# Mutating a minibinder against cobalt-precorrin-8 methylmutase

An arginine projects from a helix of cobalt-precorrin-8 methylmutase from Methanocaldococcus jannaschii, offering a positive charge within a site that also holds a histidine and a nonpolar patch. Our starting design, a helical minibinder of 85 residues, meets this surface mainly through its third helix. However plausible they look, all structures and binding effects here are computed, not measured.

Target sequence: MGAISKDGLNIANKSREIVRNKIKEVLGDRINEFNEKEMGIIERVVHATADPEYAKLLVFKNNPIEEGIKAIKEEKPIIVDVNMIKAGIRYNKVHCFINHPDVYEVAKKEGITRAVASMRLAKDLIDDGIVVIGNSPTALFEVIRLVKEENIKPKLIVGVPVGFVQASESKEALREVNVPSISTIGPKGGTPVAVAIINGIIAYAKNEKA

Starting binder sequence: SELERAHRRYQRVDRRRVRARSAGTLSPALQEEYNEALLQLLERAVALMSPDNDDQWIQVEFLVGLMASNDEAGYSAVVEEIKAN

A model of the two together, with the target as the first chain:
């Protein structure tokens, strides 16, 4: 990621063409695999991260952008794994339970992470809602468990946890579930990727270009 | 402004964090204080954004990217630009 400068700020504010050209360079012929809305989400992620490799890493499964647009227009809740994601989302019905007092008690009693406990506490909102995971692979695995074992039906899972431990595996597991999802291949992901994806979908729901 | 106060608080905590890390004395409590200061800085920046201006939210996403990469000079410059508008 490059350091920001006066020229960097100008690029950030006017950077659509530069970002699109970098994506074309990375994808080559694969650029034809993506429709206009998918390309808009890819552009937004690449802009947020300054990393054109994300064009090769983003995976869209089961019509996730259109299902996300519908959910946002229906004012469904968004459940996130960390507060930095909540703070960056252009939406008023965003919930993060990571610091909820009950989460600390549940995590201790059941011998699970706070991230897992927060998804368990959010189960009823996750059903028919949007889930955005930008940090915790164990949170993503718990959402997958809720879908498979408790018949929970999220409208969309944005599953982009980052790291070298379980992140890739959790996203591979997500891609095998029959739920609308957006994820990244490999260890890359994180808060900026999560925020860029969901804000792009929110922009589409407002009939704006991503 | 609230953004200016949040930015100055973040800078004080970041200086303490950098010194503690260099000295090998960075505590979980100081790391949490830093995380809270960064979150508050983002919250104050977002409070100045219009819900109807998608370009401003693209700027928020870039700010989050700079924060995630620990590019302090970068996100301080973005914060200063937000203050000027």
């Amino acid at each position: 990621m490059g350091a920001i400068s006066k020229d960097g700020l100008n690029i950030a504010n006017k950077s659509r063409e530069i970002v699109r050209n970098k994506i074309k360079e990375v994808l080559g012929d694969r650029i034809n695999e993506f429709n206009e809305k998918e390309m808009g989400i890819i552009e937004r992620v690449v802009h947020a991260t300054a990393d054109p490799e994300y064009a090769k890493l983003l995976v869209f499964k089961n019509n996730p952008i259109e299902e996300g647009i519908k959910a946002i227009k229906e004012e469904k809740p968004i459940i996130v794994d960390v507060n930095m994601i909540k703070a960056g989302i252009r939406y008023n019905k965003v919930h993060c339970f990571i610091n909820h007092p009950d989460v600390y008690e549940v995590a201790k009693k059941e011998g699970i992470t706070r991230a897992v406990a927060s998804m368990r506490l959010a189960k009823d909102l996750i059903d028919d809602g949007i889930v955005v995971i930008g940090n915790s692979p164990t949170a993503l695995f718990e959402v997958i468990r809720l879908v498979k074992e408790e018949n929970i039906k999220p409208k969309l899972i944005v599953g982009v946890p980052v790291g070298f431990v379980q992140a890739s595996e959790s996203k591979e597991a997500l891609r095998e579930v029959n739920v609308p999802s957006i994820s990244t291949i490999g260890p890359k992901g994180g808060t900026p990727v999560a925020v860029a994806i969901i804000n792009g979908i929110i922009a589409y729901a407002k009939n704006e270009k991503a | 402004s609230e953004l200016e106060r949040a930015h100055r608080r973040y800078q004080r905590v970041d200086r303490r964090r950098v010194r503690a890390r260099s000295a090998g004395t960075l505590s979980p409590a100081l790391q949490e204080e830093y995380n809270e200061a960064l979150l508050q800085l983002l919250e104050r920046a977002v409070a100045l954004m219009s819900p109807d201006n998608d370009d401003q939210w693209i700027q928020v996403e870039f700010l989050v990217g700079l924060m995630a990469s620990n590019d302090e000079a970068g996100y301080s410059a973005v914060v200063e630009e937000i203050k000027a508008n």

That arginine is target Arg44, which forms salt bridges with binder Asp54 and Glu61. Each mutant is compared with the reference, the best design so far, beginning with the starting binder.

## D55E/I58M

With D55E/I58M in place, predicted binding falls. Both positions lie on binder helix 3. Asp55 has no steady partner, and the longer glutamate only grazes target Ala12, Asn13 and Arg16. Ile58 rests against target Arg44 and His47, whereas methionine keeps His47 but trades Arg44 for Arg16. Binder Leu38 also loses target Met84. This pair alone cannot tell us which mutation is responsible, and the reference stands.

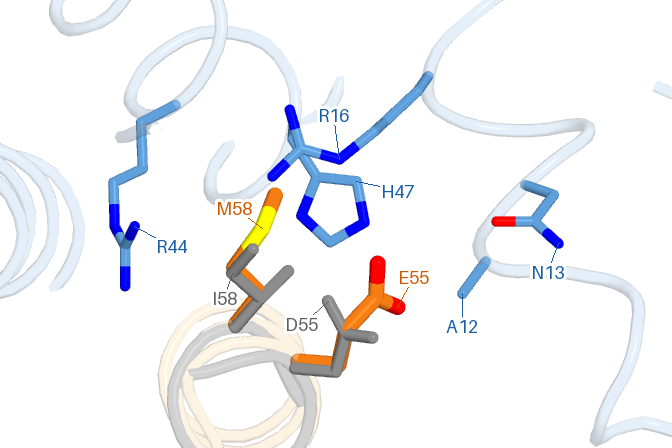
Binder mutations D55E/I58M near target Arg16, Arg44 and His47, with old side chains in gray, new ones in orange and target residues in blue. Only one of the repeated predictions is pictured each time, with dashes for its possible hydrogen bonds; some don't hold up in repeat predictions, and the text doesn't count them.

## I58M/S69R

Mutant I58M/S69R shows enhanced binding in the model. This time Met58 keeps both of isoleucine's partners, target Arg44 and His47, and adds Arg16. Further along helix 3, Ser69 touches target Met1, while its arginine replacement hydrogen-bonds to the backbone of target Thr49. Binder Trp57 gains target Gly88. The longer reach of either new side chain may help, and both enter the new reference.

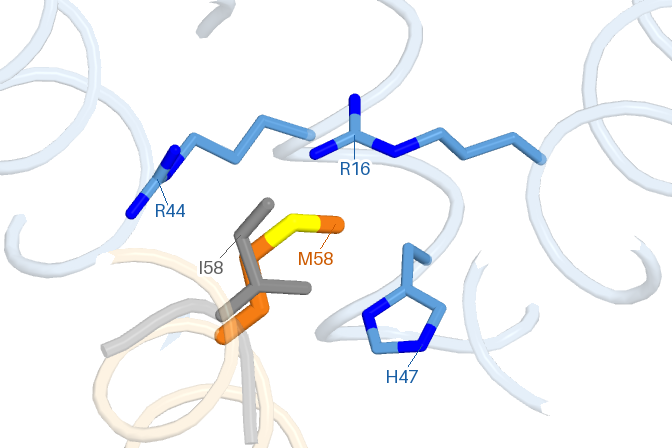
Binder mutation I58M beside target Arg16, Arg44 and His47.

## L42V/D55E

Relative to the reference, L42V/D55E makes the predicted interaction much weaker. On binder helix 2, Leu42 spans target Met84 and Ala87, but valine reaches only Met84. In the current reference, Asp55 forms a salt bridge with target Arg16, which glutamate merely brushes. The whole binder shifts, and its Leu38 leaves Met84. D55E has now appeared in two weaker mutants, suggesting that the longer acid fits poorly, though it is not tested alone. Neither mutation is kept.

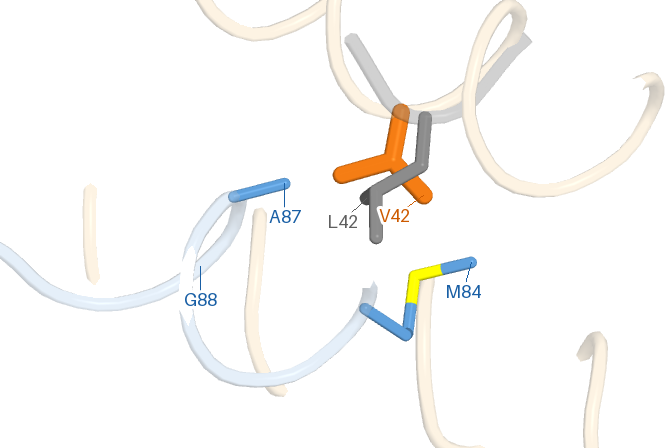
Binder mutation L42V with target Met84, Ala87 and Gly88.

## P51M/V64L

P51M/V64L is predicted to make the binder neither tighter nor looser. In a binder loop, Met51 retains proline's backbone hydrogen bond to target Arg90 and adds contact with Arg90 and Tyr91. On helix 3, Leu64 extends valine's footprint from target Thr191 and Pro192 to Val195. Meanwhile, binder Met58 loses target Arg16, and Glu61 lies less closely against target Arg44. Gains and losses may cancel, and the reference is unchanged.

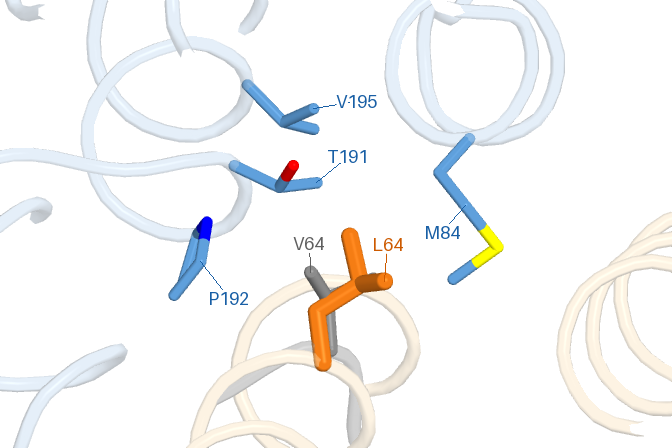
Binder mutation V64L among target Met84, Thr191, Pro192 and Val195.

## L42V/F62R/V64L

With L42V/F62R/V64L in place, computed binding rises. Val42 keeps target Ala87 but gives up Met84. On helix 3, Arg62 lies against target His47 as phenylalanine did, and Leu64 again adds Val195. Binder Met58 loses target Arg16, and Ala68 loses Pro192. Fuller coverage of the nonpolar patch may help, but V64L brought no net gain alongside P51M, so we cannot credit it alone. All three mutations are carried forward.

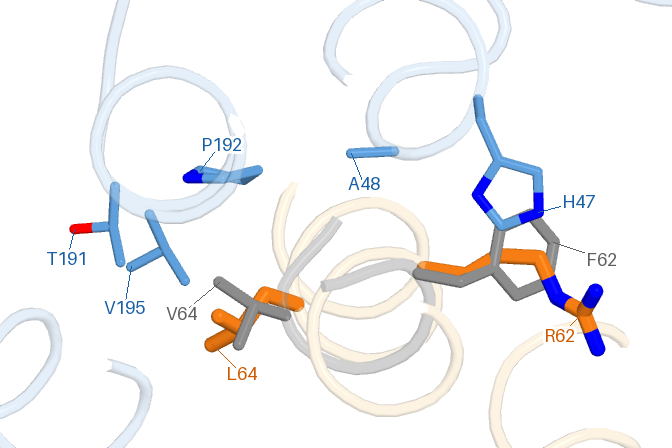
Binder mutations F62R/V64L facing target His47, Thr191, Pro192 and Val195.

## A45V/M67Q

Mutant A45V/M67Q shows greatly diminished binding in the model. Neither position 45 on helix 2 nor position 67 on helix 3 steadily contacts the target, before or after mutation. Target Arg16 regains binder Met58 and loses its salt bridge to Asp55, but these changes do not explain so large a drop. A branched valine or a polar glutamine may disturb how the binder's own helices fit together. Both are discarded.

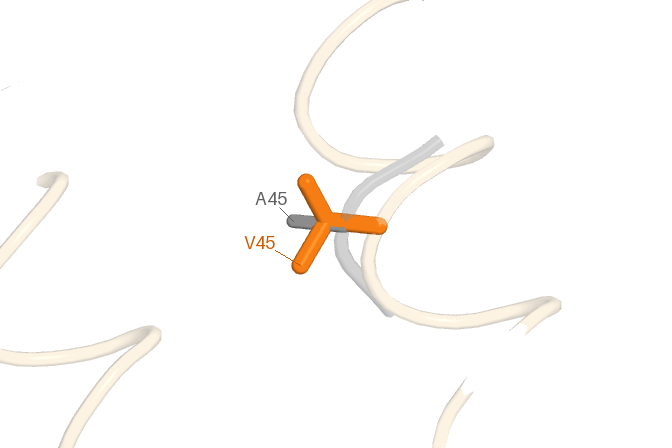
Binder mutation A45V, with no target residue near enough to draw.

## R62H/L64W

Compared with the reference, R62H/L64W makes the modelled interaction far weaker. His62 preserves arginine's contact with target His47 and adds a hydrogen bond to its backbone. Trp64 covers leucine's partners, target Thr191, Pro192 and Val195, plus Met84 and Gly88. Binder Asn53 and Asp55 also gain hydrogen bonds to the target's N-terminal backbone. More contact need not mean a better fit: tryptophan may be too bulky here, although histidine could share the blame. The reference stands.

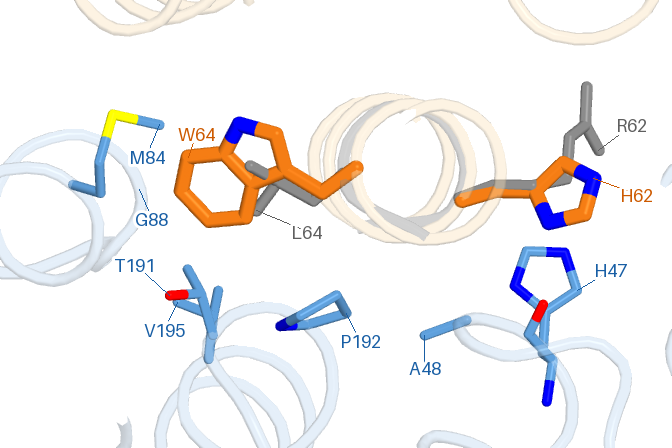
Binder mutations R62H/L64W with target His47, Met84, Gly88, Pro192 and Val195.

## N53D/L64I

N53D/L64I is expected to leave the binder about as tight as the reference. Loop residue Asn53 skims target Arg90, and aspartate makes similarly faint contact with Ala3, Ile4 and Arg90. Ile64 keeps target Pro192 and Val195 while exchanging Thr191 for Met84. The patch seems to accept either of these equally sized aliphatic side chains. Neither mutation is adopted.

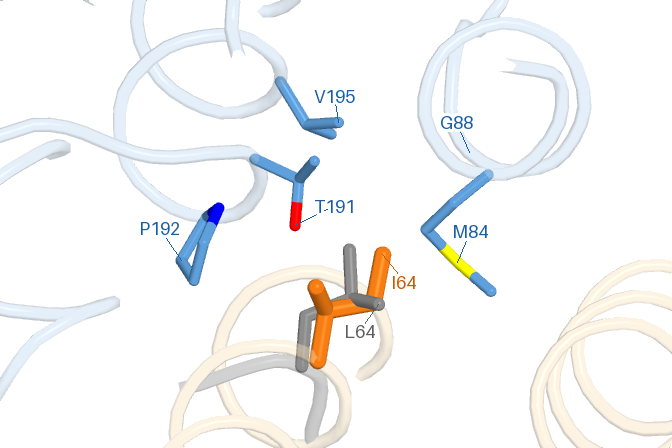
Binder mutation L64I near target Met84, Thr191, Pro192 and Val195.

## L38A/R44A

With L38A/R44A in place, predicted binding rises. Both mutations shorten side chains on binder helix 2. Leu38 leans on target Met84, which alanine hardly reaches. The binder's own Arg44, distinct from target Arg44, has no steady target contact, and neither does its replacement. The contacts do not explain the gain. Alanine's preference for helices might help, as might less positive charge near an arginine-rich site. Both mutations join the reference.

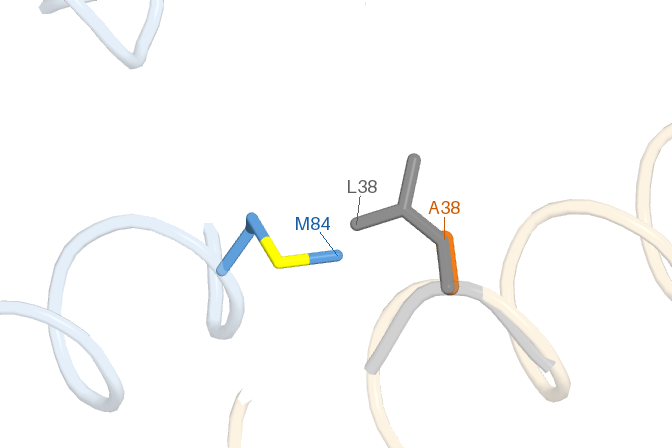
Binder mutation L38A beside target Met84.

## R62I/G65E

Mutant R62I/G65E has diminished predicted binding. Isoleucine maintains arginine's contact with target His47. Gly65, on helix 3, sits just within reach of target Ala48 and Pro192, and glutamate presses against both and against Thr49. Binder Glu61 loses packing with target Asn199, Leu64 loses Met84, and Asp55 loses its Arg16 salt bridge. Placing a charge in a close, largely nonpolar space is plausibly costly, though R62I may contribute. Neither is retained.

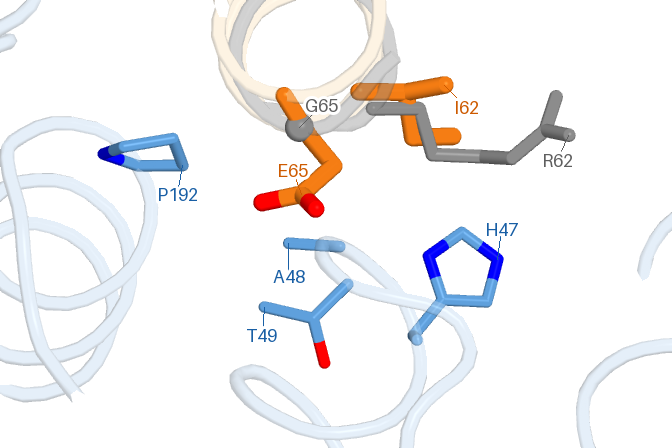
Binder mutations R62I/G65E with target His47, Ala48, Thr49 and Pro192.

## L39I/A68I

Relative to the reference, L39I/A68I makes the computed interaction neither stronger nor weaker. On helix 2, Ile39 meets target Asn83 and Met84 just as leucine does. On helix 3, Ile68 firms up alanine's glancing contact with target Pro192, while binder Trp57 loses Gly88. Both positions appear to tolerate a branched hydrophobic residue, but the reference stays as it is.

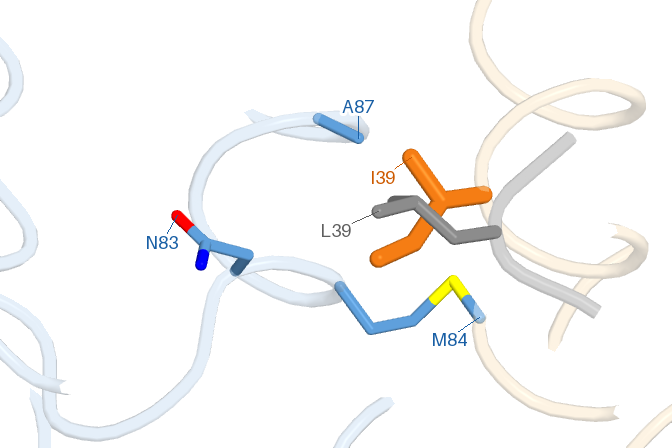
Binder mutation L39I next to target Asn83, Met84 and Ala87.

## P51Y/A68M

P51Y/A68M is predicted to give neither a tighter nor a looser binder. Tyr51 keeps the backbone hydrogen bond to target Arg90, lies along Arg90 and Tyr91, and hydrogen-bonds to the Tyr91 backbone. Met68 reaches beyond alanine to settle against target Val162 and Pro192. However, binder Val42 loses target Ala87 and Glu61 loses packing with Asn199, perhaps offsetting the additions. Neither mutation is carried forward.

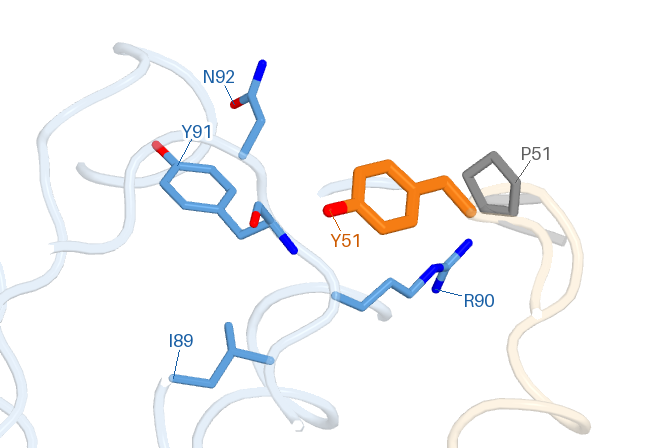
Binder mutation P51Y alongside target Ile89, Arg90, Tyr91 and Asn92.

## M58Y/R62E

With M58Y/R62E in place, modelled binding stays level. Tyr58 holds methionine's partners, target Arg44 and His47, and adds Arg16. Glu62 rests on His47 as arginine does, despite the reversed charge. Unless the two mutations compensate for each other, position 58 has room for an aromatic ring and position 62 does not require a positive charge. The reference is unchanged.

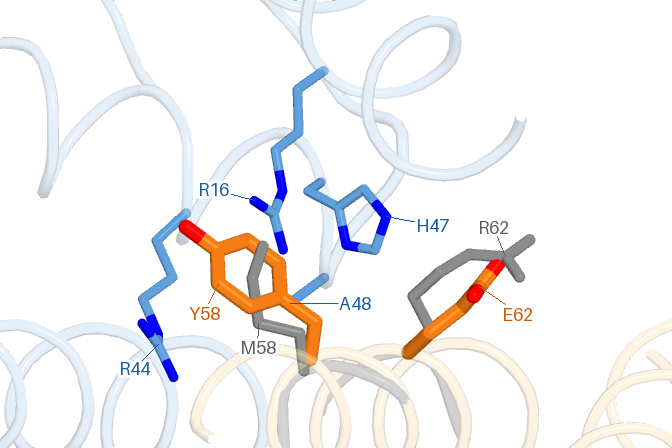
Binder mutations M58Y/R62E with target Arg16, Arg44, His47 and Ala48.

## P51E/D55A

In mutant P51E/D55A, predicted binding is preserved. Glu51 retains the hydrogen bond to target Arg90, as we would expect of a bond made by the binder's backbone. Ala55 gives up both aspartate's contact with target Ile4 and its salt bridge to Arg16. That bridge therefore appears dispensable, unless Glu51 makes up for it. Neither mutation is kept.

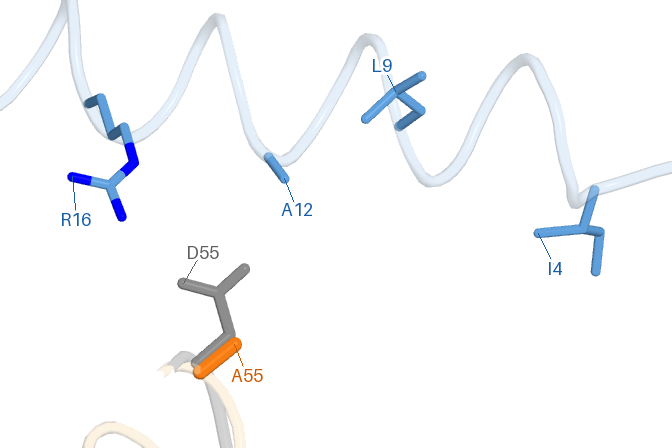
Binder mutation D55A near target Ile4, Leu9, Ala12 and Arg16.

## P51M/D55A

P51M/D55A is expected to make the binder neither tighter nor looser. Met51 again keeps the backbone hydrogen bond and adds contact with target Arg90 and Tyr91. Ala55 loses the salt bridge and only brushes target Ile4 and Leu9, while binder Gln56 gains target Ala3 and Met58 gains Arg16. Since D55A is tolerated with two different partners, bridge loss alone probably does not explain the earlier declines. The reference stands.

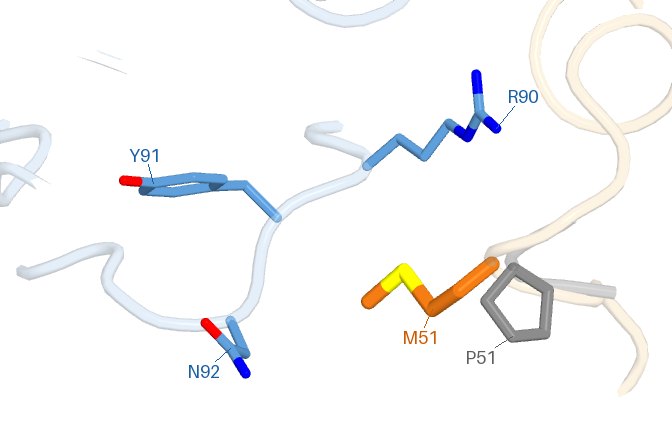
Binder mutation P51M beside target Arg90, Tyr91 and Asn92.

## What this target asks of a binder

The best design overall carries L38A/L42V/R44A/I58M/F62R/V64L/S69R. It is predicted to bind far better than the start, and its interface is modelled with confidence.

Final binder sequence: SELERAHRRYQRVDRRRVRARSAGTLSPALQEEYNEAALQLVEAAVALMSPDNDDQWMQVERLLGLMARNDEAGYSAVVEEIKAN

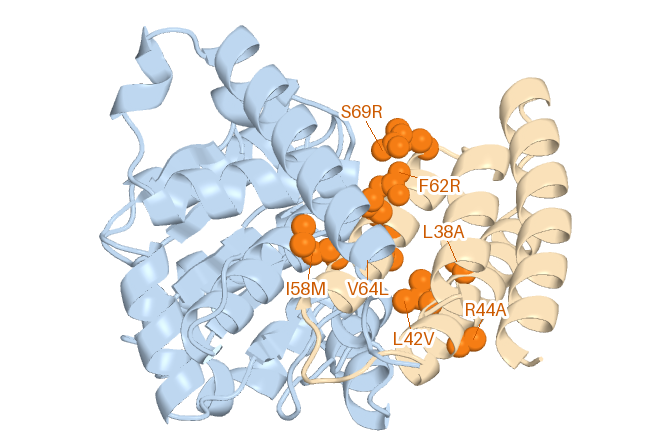
The whole final complex, with the target in pale blue, the binder in pale orange and side chains that differ from the start as orange spheres.

The predictions favor an interface carried by binder helix 3. Its Asp54 pairs with target Arg44 and Arg90, Glu61 engages Arg44 and Asn199, and Trp57 lies against Gly88 and Arg90. These binder residues are never mutated, so their importance is inferred from contacts alone.

Around them, the favored designs place methionine or tyrosine at binder position 58 and a long polar side chain at 62, both against target His47. Leucine or isoleucine at 64 covers target Pro192 and Val195, and arginine at 69 reaches the Thr49 backbone. On helix 2, aliphatic residues at 39 and 42 meet target Met84, while alanine suffices at 38 and 44. Binder positions 51 and 68 accept varied side chains without evident gain.

The predictions favor aspartate or alanine over glutamate at 55. They also argue for keeping Ala45, Gly65 and Met67 and avoiding tryptophan at 64, although each of these cautions rests on mutations made in pairs.